# Side chains for a helical face of ATP–cob(I)alamin adenosyltransferase

How do you cover a greasy patch when it is ringed with arginines and lysines? Nonpolar side chains can bury it, but the surrounding charges still need water or a partner. That was the problem on this mostly helical site of the Burkholderia ATP–cob(I)alamin adenosyltransferase.

The target: MTTRTTSTPALRIFDLREFPFVLMRNETIEDGYAARWEDEMQTLLRIGMPFVMIFPAGRPEEGHEDRKQRGLWLKQNREALAAICRALISIEPEPLEREAALERAPGIERAFGVPVEVAATLDEARRIALNRMTGAAEGSLVV

The starting minibinder, 66 residues long: MSEEEKEYEEYLEYFEFLVEIAIAATGSDEIKEALRIFADEVTRSGVSLETLLEIIDILYDLLRLI

Here is the predicted structure of the unmutated complex.
């Protein structure tokens, strides 16, 4: 039996305190984290409310097994994610890394059906996220 | 049932997914065809797990998945 609450659930890897802005907590990424990542992604899908995902700078390198597990989950759930995720926003303060991410973004967006954006700062990422939630910039691709 | 064979098959499935993403991400028909030929060759050749992981690493770096 599920009790209805007035707040969003607390998660470990994803910070929901500013929901619908969902921020990844880089410090929780360690070997074997893909299992919890998958559980928390499933929770977001079950909630079913639209959101924007924000990736802070400095994401740690993952091992092969975590990359594989997350990749296979994405393969199976790509359409469900695209139905409710309004954007994937990476924060890249370094200009060369940001330019490289911007060059990759259209291809990733084509492959996944979710808008892919790159910001230099968290404040910029929040502004982009608000625009994606309101649909004010609806000249962009929508899945 | 061999756990090593099961692990290899999962990495092959992941490799094929990365190739699918790469094909979807490019607008070049020549690159799409090259990627299909490459994926076929890797799958048919029975490369070692170590070699498959090196190939996956190269694809991952090019795609930088979320």
């Amino acid at each position: 039996m599920t009790t209805r609450t007035t707040s969003t659930p607390a998660l470990r890897i994803f910070d929901l305190r500013e929901f619908p802005f969902v921020l990844m907590r880089n410090e929780t990424i360690e070997d074997g984290y893909a299992a919890r990542w998958e559980d928390e992604m499933q929770t977001l899908l079950r909630i079913g409310m639209p959101f924007v995902m924000i990736f802070p700078a400095g994401r740690p390198e993952e091992g092969h097994e975590d990359r594989k597990q997350r990749g296979l989950w994405l393969k199976q759930n790509r359409e469900a994610l695209a139905a409710i995720c309004r954007a994937l926003i990476s924060i890249e303060p370094e200009p060369l890394e940001r330019e490289a991410a911007l060059e990759r973004a259209p291809g990733i967006e084509r492959a996944f059906g979710v808008p892919v954006e790159v910001a230099a700062t968290l404040d910029e990422a929040r502004r982009i996220a608000l625009n994606r939630m309101t649909g004010a910039a609806e000249g962009s691709l929508v899945v | 049932m061999s756990e090593e064979e099961k692990e290899y098959e999962e990495y092959l499935e992941y490799f094929e997914f990365l190739v699918e993403i790469a094909i979807a991400a490019t607008g070049s028909d020549e690159i799409k065809e090259a990627l299909r030929i490459f994926a076929d060759e890797v799958t048919r050749s029975g490369v070692s797990l170590e070699t498959l992981l090196e190939i996956i690493d190269i694809l991952y770096d090019l795609l930088r998945l979320i």

Every structure and binding outcome here came from computation, not experiment. Each mutant was built on, and compared with, the best design so far, which I'll call the reference.

## E20D

Let's begin with binder E20, which formed a salt bridge with target R78. The E20D variant showed essentially unchanged predicted binding. The shorter aspartate made no steady contact, so the bridge was probably worth little. The reference stayed.

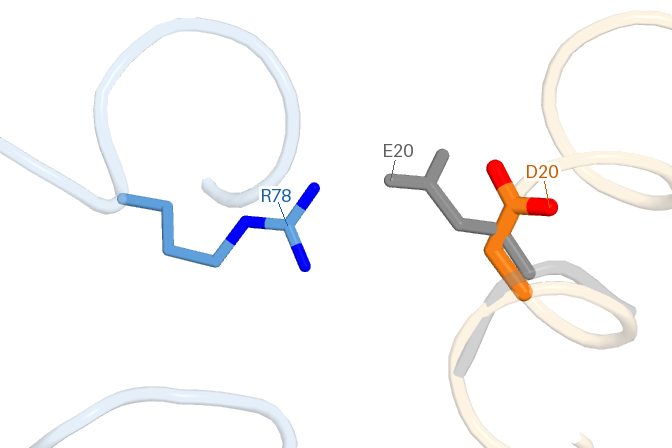
E20D near target R78, with the old side chain gray, the new one orange and target residues blue. Only one of the repeated predictions is pictured each time, with dashes for its possible hydrogen bonds; the text follows the consensus of the predictions, so the two can differ.

## A24I

Binder A24 rested against target A111. Once A24I was made, the modelled interaction was strengthened. Isoleucine packed against both A111 and R110 of the target and made a backbone hydrogen bond to R110. The larger side chain likely covered surface that alanine could not reach. This mutant became the reference.

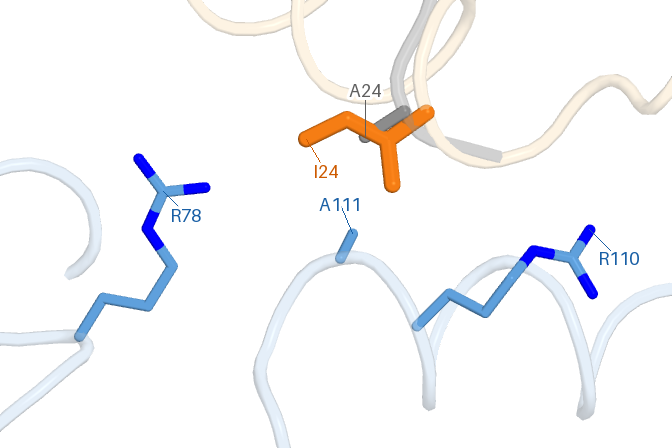
A24I with target R78, R110 and A111.

## I21V

Binder I21 lay on target A111 and F112. Swapping in I21V left an equally good binder, by prediction. Valine kept both contacts, suggesting that the extra carbon was dispensable. The reference kept isoleucine.

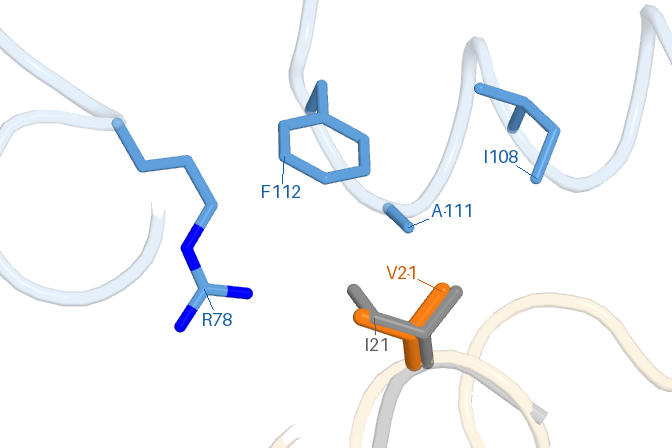
I21V with target I108, A111 and F112.

## L65I

Near the binder's C-terminus, L65 also touched target F112. As for L65I, the binder was predicted to bind about as well as before. Isoleucine still reached the ring, which apparently accepted either shape. The substitution was not kept.

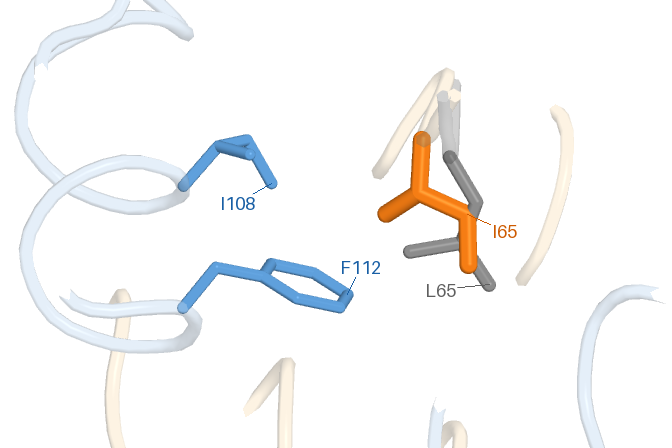
L65I with target I108 and F112.

## E10R+T26S+D57E+L63I

Binder E10 paired with target K68, and D57 hydrogen-bonded to target H64, while T26 grazed target R110 and L63 grazed target R104 and I108. Predicted binding after these substitutions was weaker. R10 put positive charge beside K68, and E57 touched H64 without the hydrogen bond. Either could have been costly; the mutant was dropped.

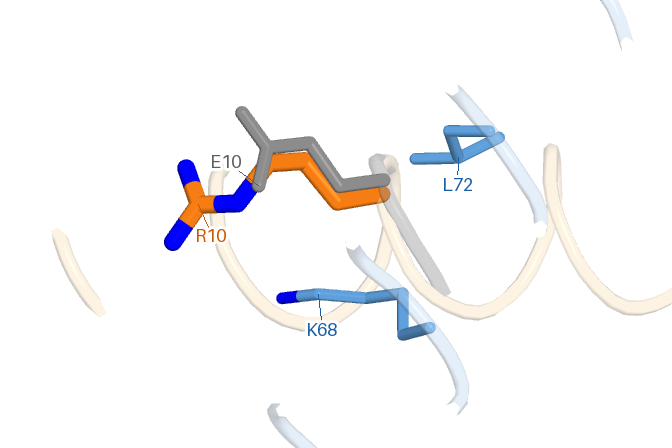
E10R with target K68 and L72.

## R64D

Binder R64 leaned on target R104, positive against positive. Introducing R64D left the computed affinity about the same. Aspartate hardly touched R104, so perhaps lost packing offset the relief from repulsion. The reference stood.

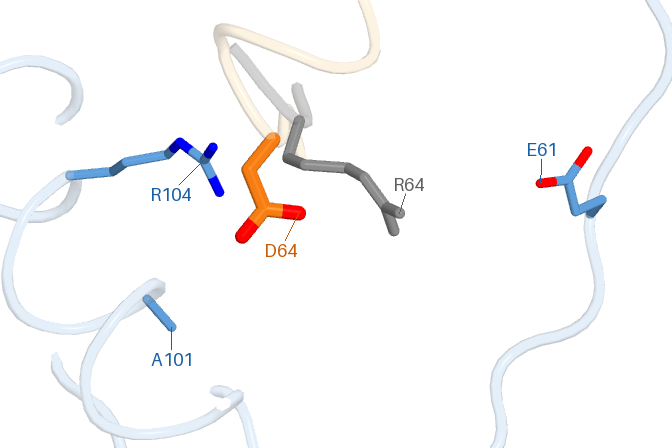
R64D with target E61, A101 and R104.

## I21T+A25N+D57L+L65V

Binder I21 and L65 shared target F112, A25 met target G107 and R110, and D57 bonded to target H64. This variant showed far poorer predicted binding. T21 only brushed A111, V65 lost steady contact, and L57 made no hydrogen bond, though N25 kept alanine's contacts. Uncovering F112 was a plausible cause, but no substitution was isolated, and none was kept.

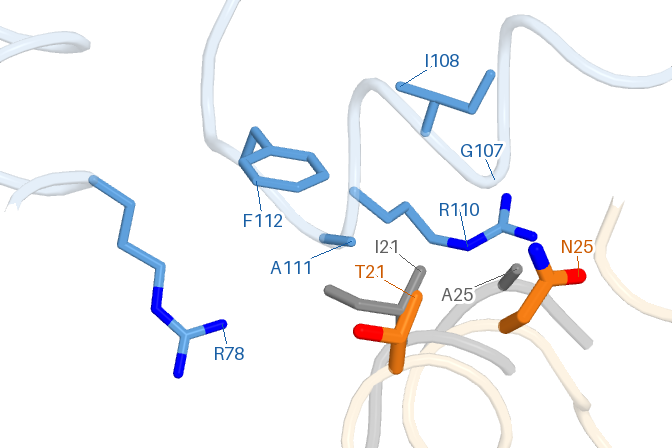
A25N and I21T with target G107, R110, A111 and F112.

## Y60K

On the binder's third helix, Y60 packed against target R67. Once Y60K was made, the modelled interaction was preserved. Lysine lay against R67 too, while binder L63 replaced L65 on target F112. The aromatic ring seemed unnecessary, but the reference kept it.

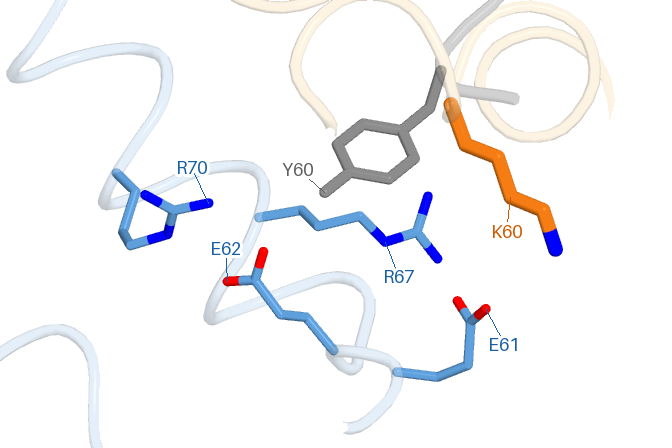
Y60K with target E61, E62, R67 and R70.

## E13Q+A25P+D57E+Y60Q

Binder E13 formed a salt bridge with target K75 and packed on L72. A25, D57 and Y60 met target G107, H64 and R67, respectively. Swapping in this set gave a much weaker predicted binder. Q13 scarcely reached its partners and E57 lost the hydrogen bond, although Q60 gained one to R67. Proline at 25 kept its contacts but may have strained the helix. The blame could not be divided, and the set was discarded.

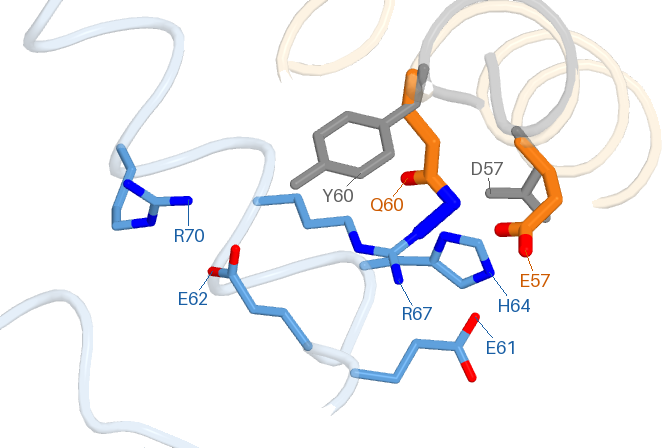
D57E and Y60Q with target H64 and R67.

## E54R

Binder E54, on the third helix, had no steady contact with the target. As for E54R, the binder ended up binding better in the prediction. Arginine made no steady contact either, so the contacts did not explain the gain. This mutant became the reference.

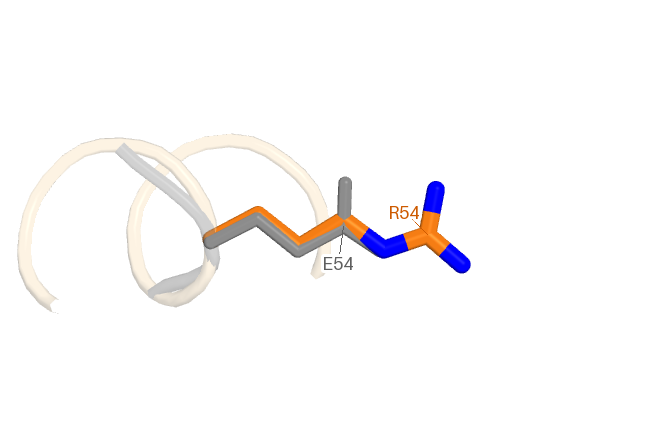
E54R, with no target residue close enough to be drawn.

## I66P

The binder's terminal I66 packed on target L74 and L88, with a backbone hydrogen bond to R70. Predicted binding after I66P was about the same. Proline sat against target F55 and L88, and the backbone bond moved to R59, seemingly an even trade. The reference was unchanged.

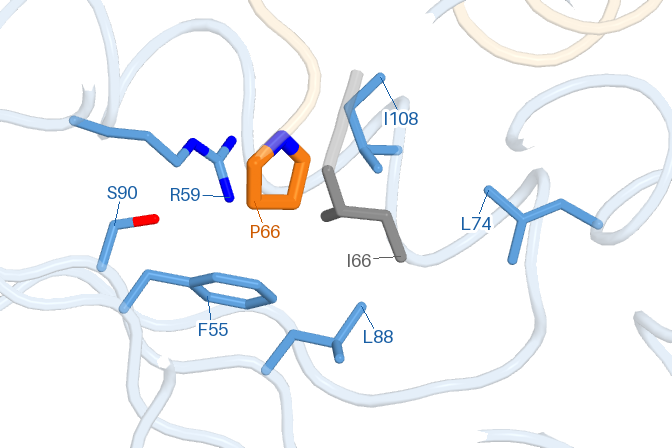
I66P with target F55, R59, L74 and L88.

## R64K

Now back to binder R64, beside target R104. Introducing R64K left the expected affinity unchanged. Lysine still packed there, so arginine's guanidinium group appeared to add nothing special. R64 stayed.

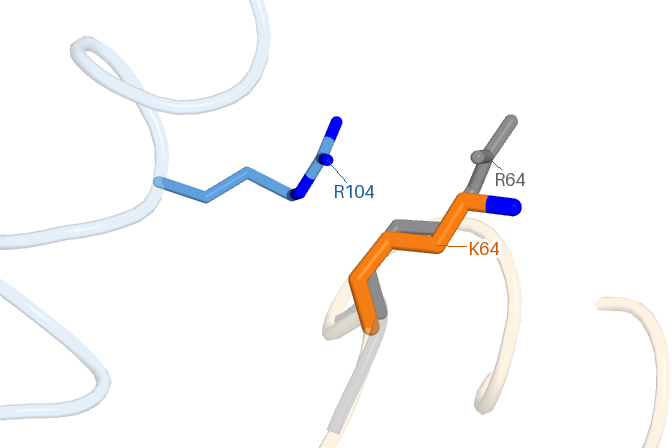
R64K with target R104.

## L62V

Binder L62 only skimmed target R104. The L62V variant showed much the same predicted binding. Valine was just as marginal, presumably leaving little to gain or lose, and was not adopted.

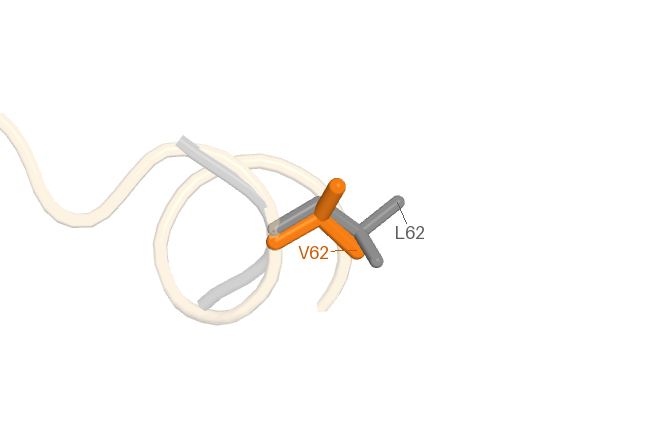
L62V, with no target residue close enough to be drawn.

## E13D+F17N+I24V+A25L

Binder F17 nestled among target G71, L74, K75 and F112. E13 paired with target K75, and I24 and A25 both bonded to target R110. Once these substitutions were made, the modelled interaction was severely undermined. N17 touched only K75, D13 lost the salt bridge, and L25 lost the backbone bond, while V24 kept its contacts. I'd suspect the missing aromatic ring most, though it was never tested alone. The reference held.

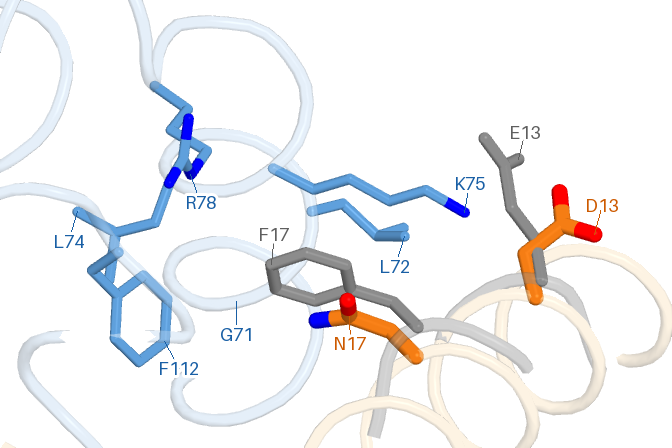
F17N and E13D with target G71, L72, L74, K75 and F112.

## Y11K

Binder Y11 packed against target H64 and K68 and hydrogen-bonded to E65. Swapping in Y11K left a far weaker binder, by prediction. Lysine gained a salt bridge with E65, but it abandoned H64, as did binder L53, and brought positive charge next to K68. Those costs probably outweighed the new bridge. Tyrosine stayed.

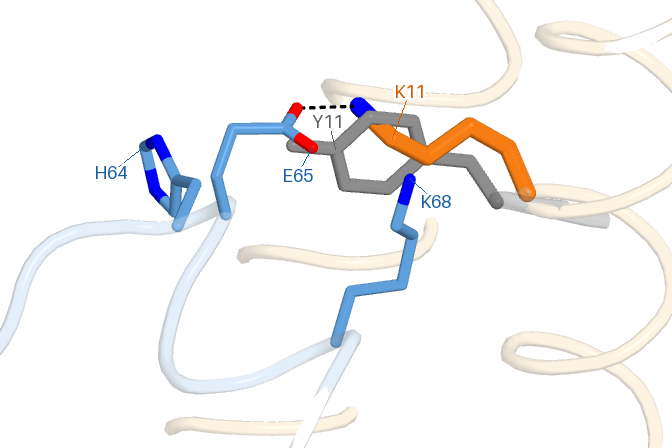
Y11K with target H64, E65 and K68.

## R64D, with R54 present

Binder R64 still lay against target R104 in the reference carrying E54R. As for R64D here, predicted binding ended up about as before. This time aspartate did form a salt bridge with R104, but a pair on a mobile tail may be worth little. It was not retained.

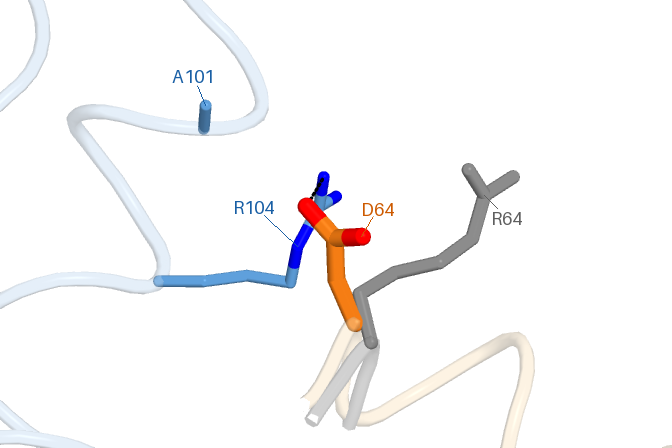
R64D with target A101 and R104.

## Y11E+I21V+L62M+I66P

Binder Y11 held target H64, E65 and K68, and I21 covered target A111 and F112. L62 skimmed target R104, and I66 touched target L74 and L88. Predicted binding after these substitutions was stronger.

E11 hydrogen-bonded to H64 and formed a salt bridge with K68, despite the nearby E65. P66 packed on target L88, I108 and F112, while V21 and M62 behaved like their predecessors. Binder I56 also replaced D57 against H64. Since I21V and I66P had each been neutral alone, glutamate was a tempting explanation, but the credit belonged to the combination, which became the reference.

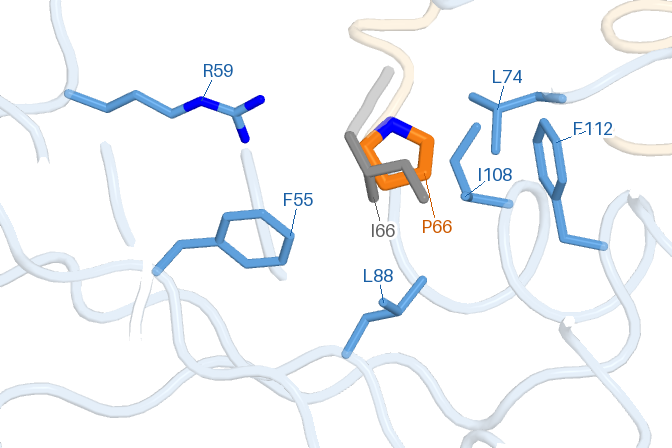
I66P with target F55, L88, I108 and F112.

## E13Q+R64E+L65N+P66L

Binder E13 bridged to target K75, R64 now paired with target E61, and L65 and P66 both lay on target F112. Introducing this set sharply decreased the computed affinity. Q13 lost its bridge, and the whole tail now touched only target R104. Leaving the nonpolar patch probably hurt, though the causes were not separated. The reference stood.

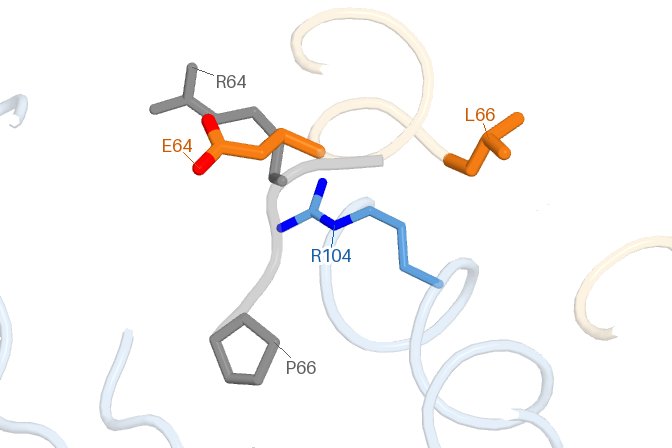
P66L and R64E near target R104, with the old binder laid onto the new pose.

## What this target wants

The best design carried Y11E+I21V+A24I+E54R+L62M+I66P. It was predicted to bind far better than the start, with a confidently modelled interface.

Its sequence: MSEEEKEYEEELEYFEFLVEVAIIATGSDEIKEALRIFADEVTRSGVSLETLLRIIDILYDMLRLP

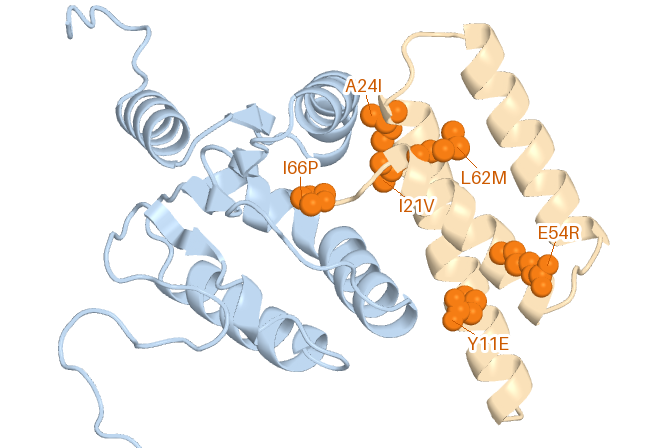
The final complex, target pale blue and binder pale orange, with side chains that differ from the start as orange spheres.

So what did the predictions favor? First, nonpolar cover for target A111 and F112: phenylalanine at binder position 17, isoleucine or valine at 21, isoleucine at 24, leucine or isoleucine at 65, and proline or isoleucine at 66, reaching target L88. Alanine at 25 sat comfortably against target G107.

Second, they favored glutamates at binder positions 10 and 13, facing target K68 and K75, and a residue at 11 that engaged target H64, either tyrosine or, in combination, glutamate. Arginine at 54 helped for reasons unseen, whereas positions 20, 60, 62 and 64 tolerated the single substitutions tried.

The predictions argued against positive charge beside target K68, most clearly lysine at binder position 11. They also disfavored polar residues at 17, 21 and 65 and losing the glutamate at 13, although those warnings rested on mutants with several substitutions.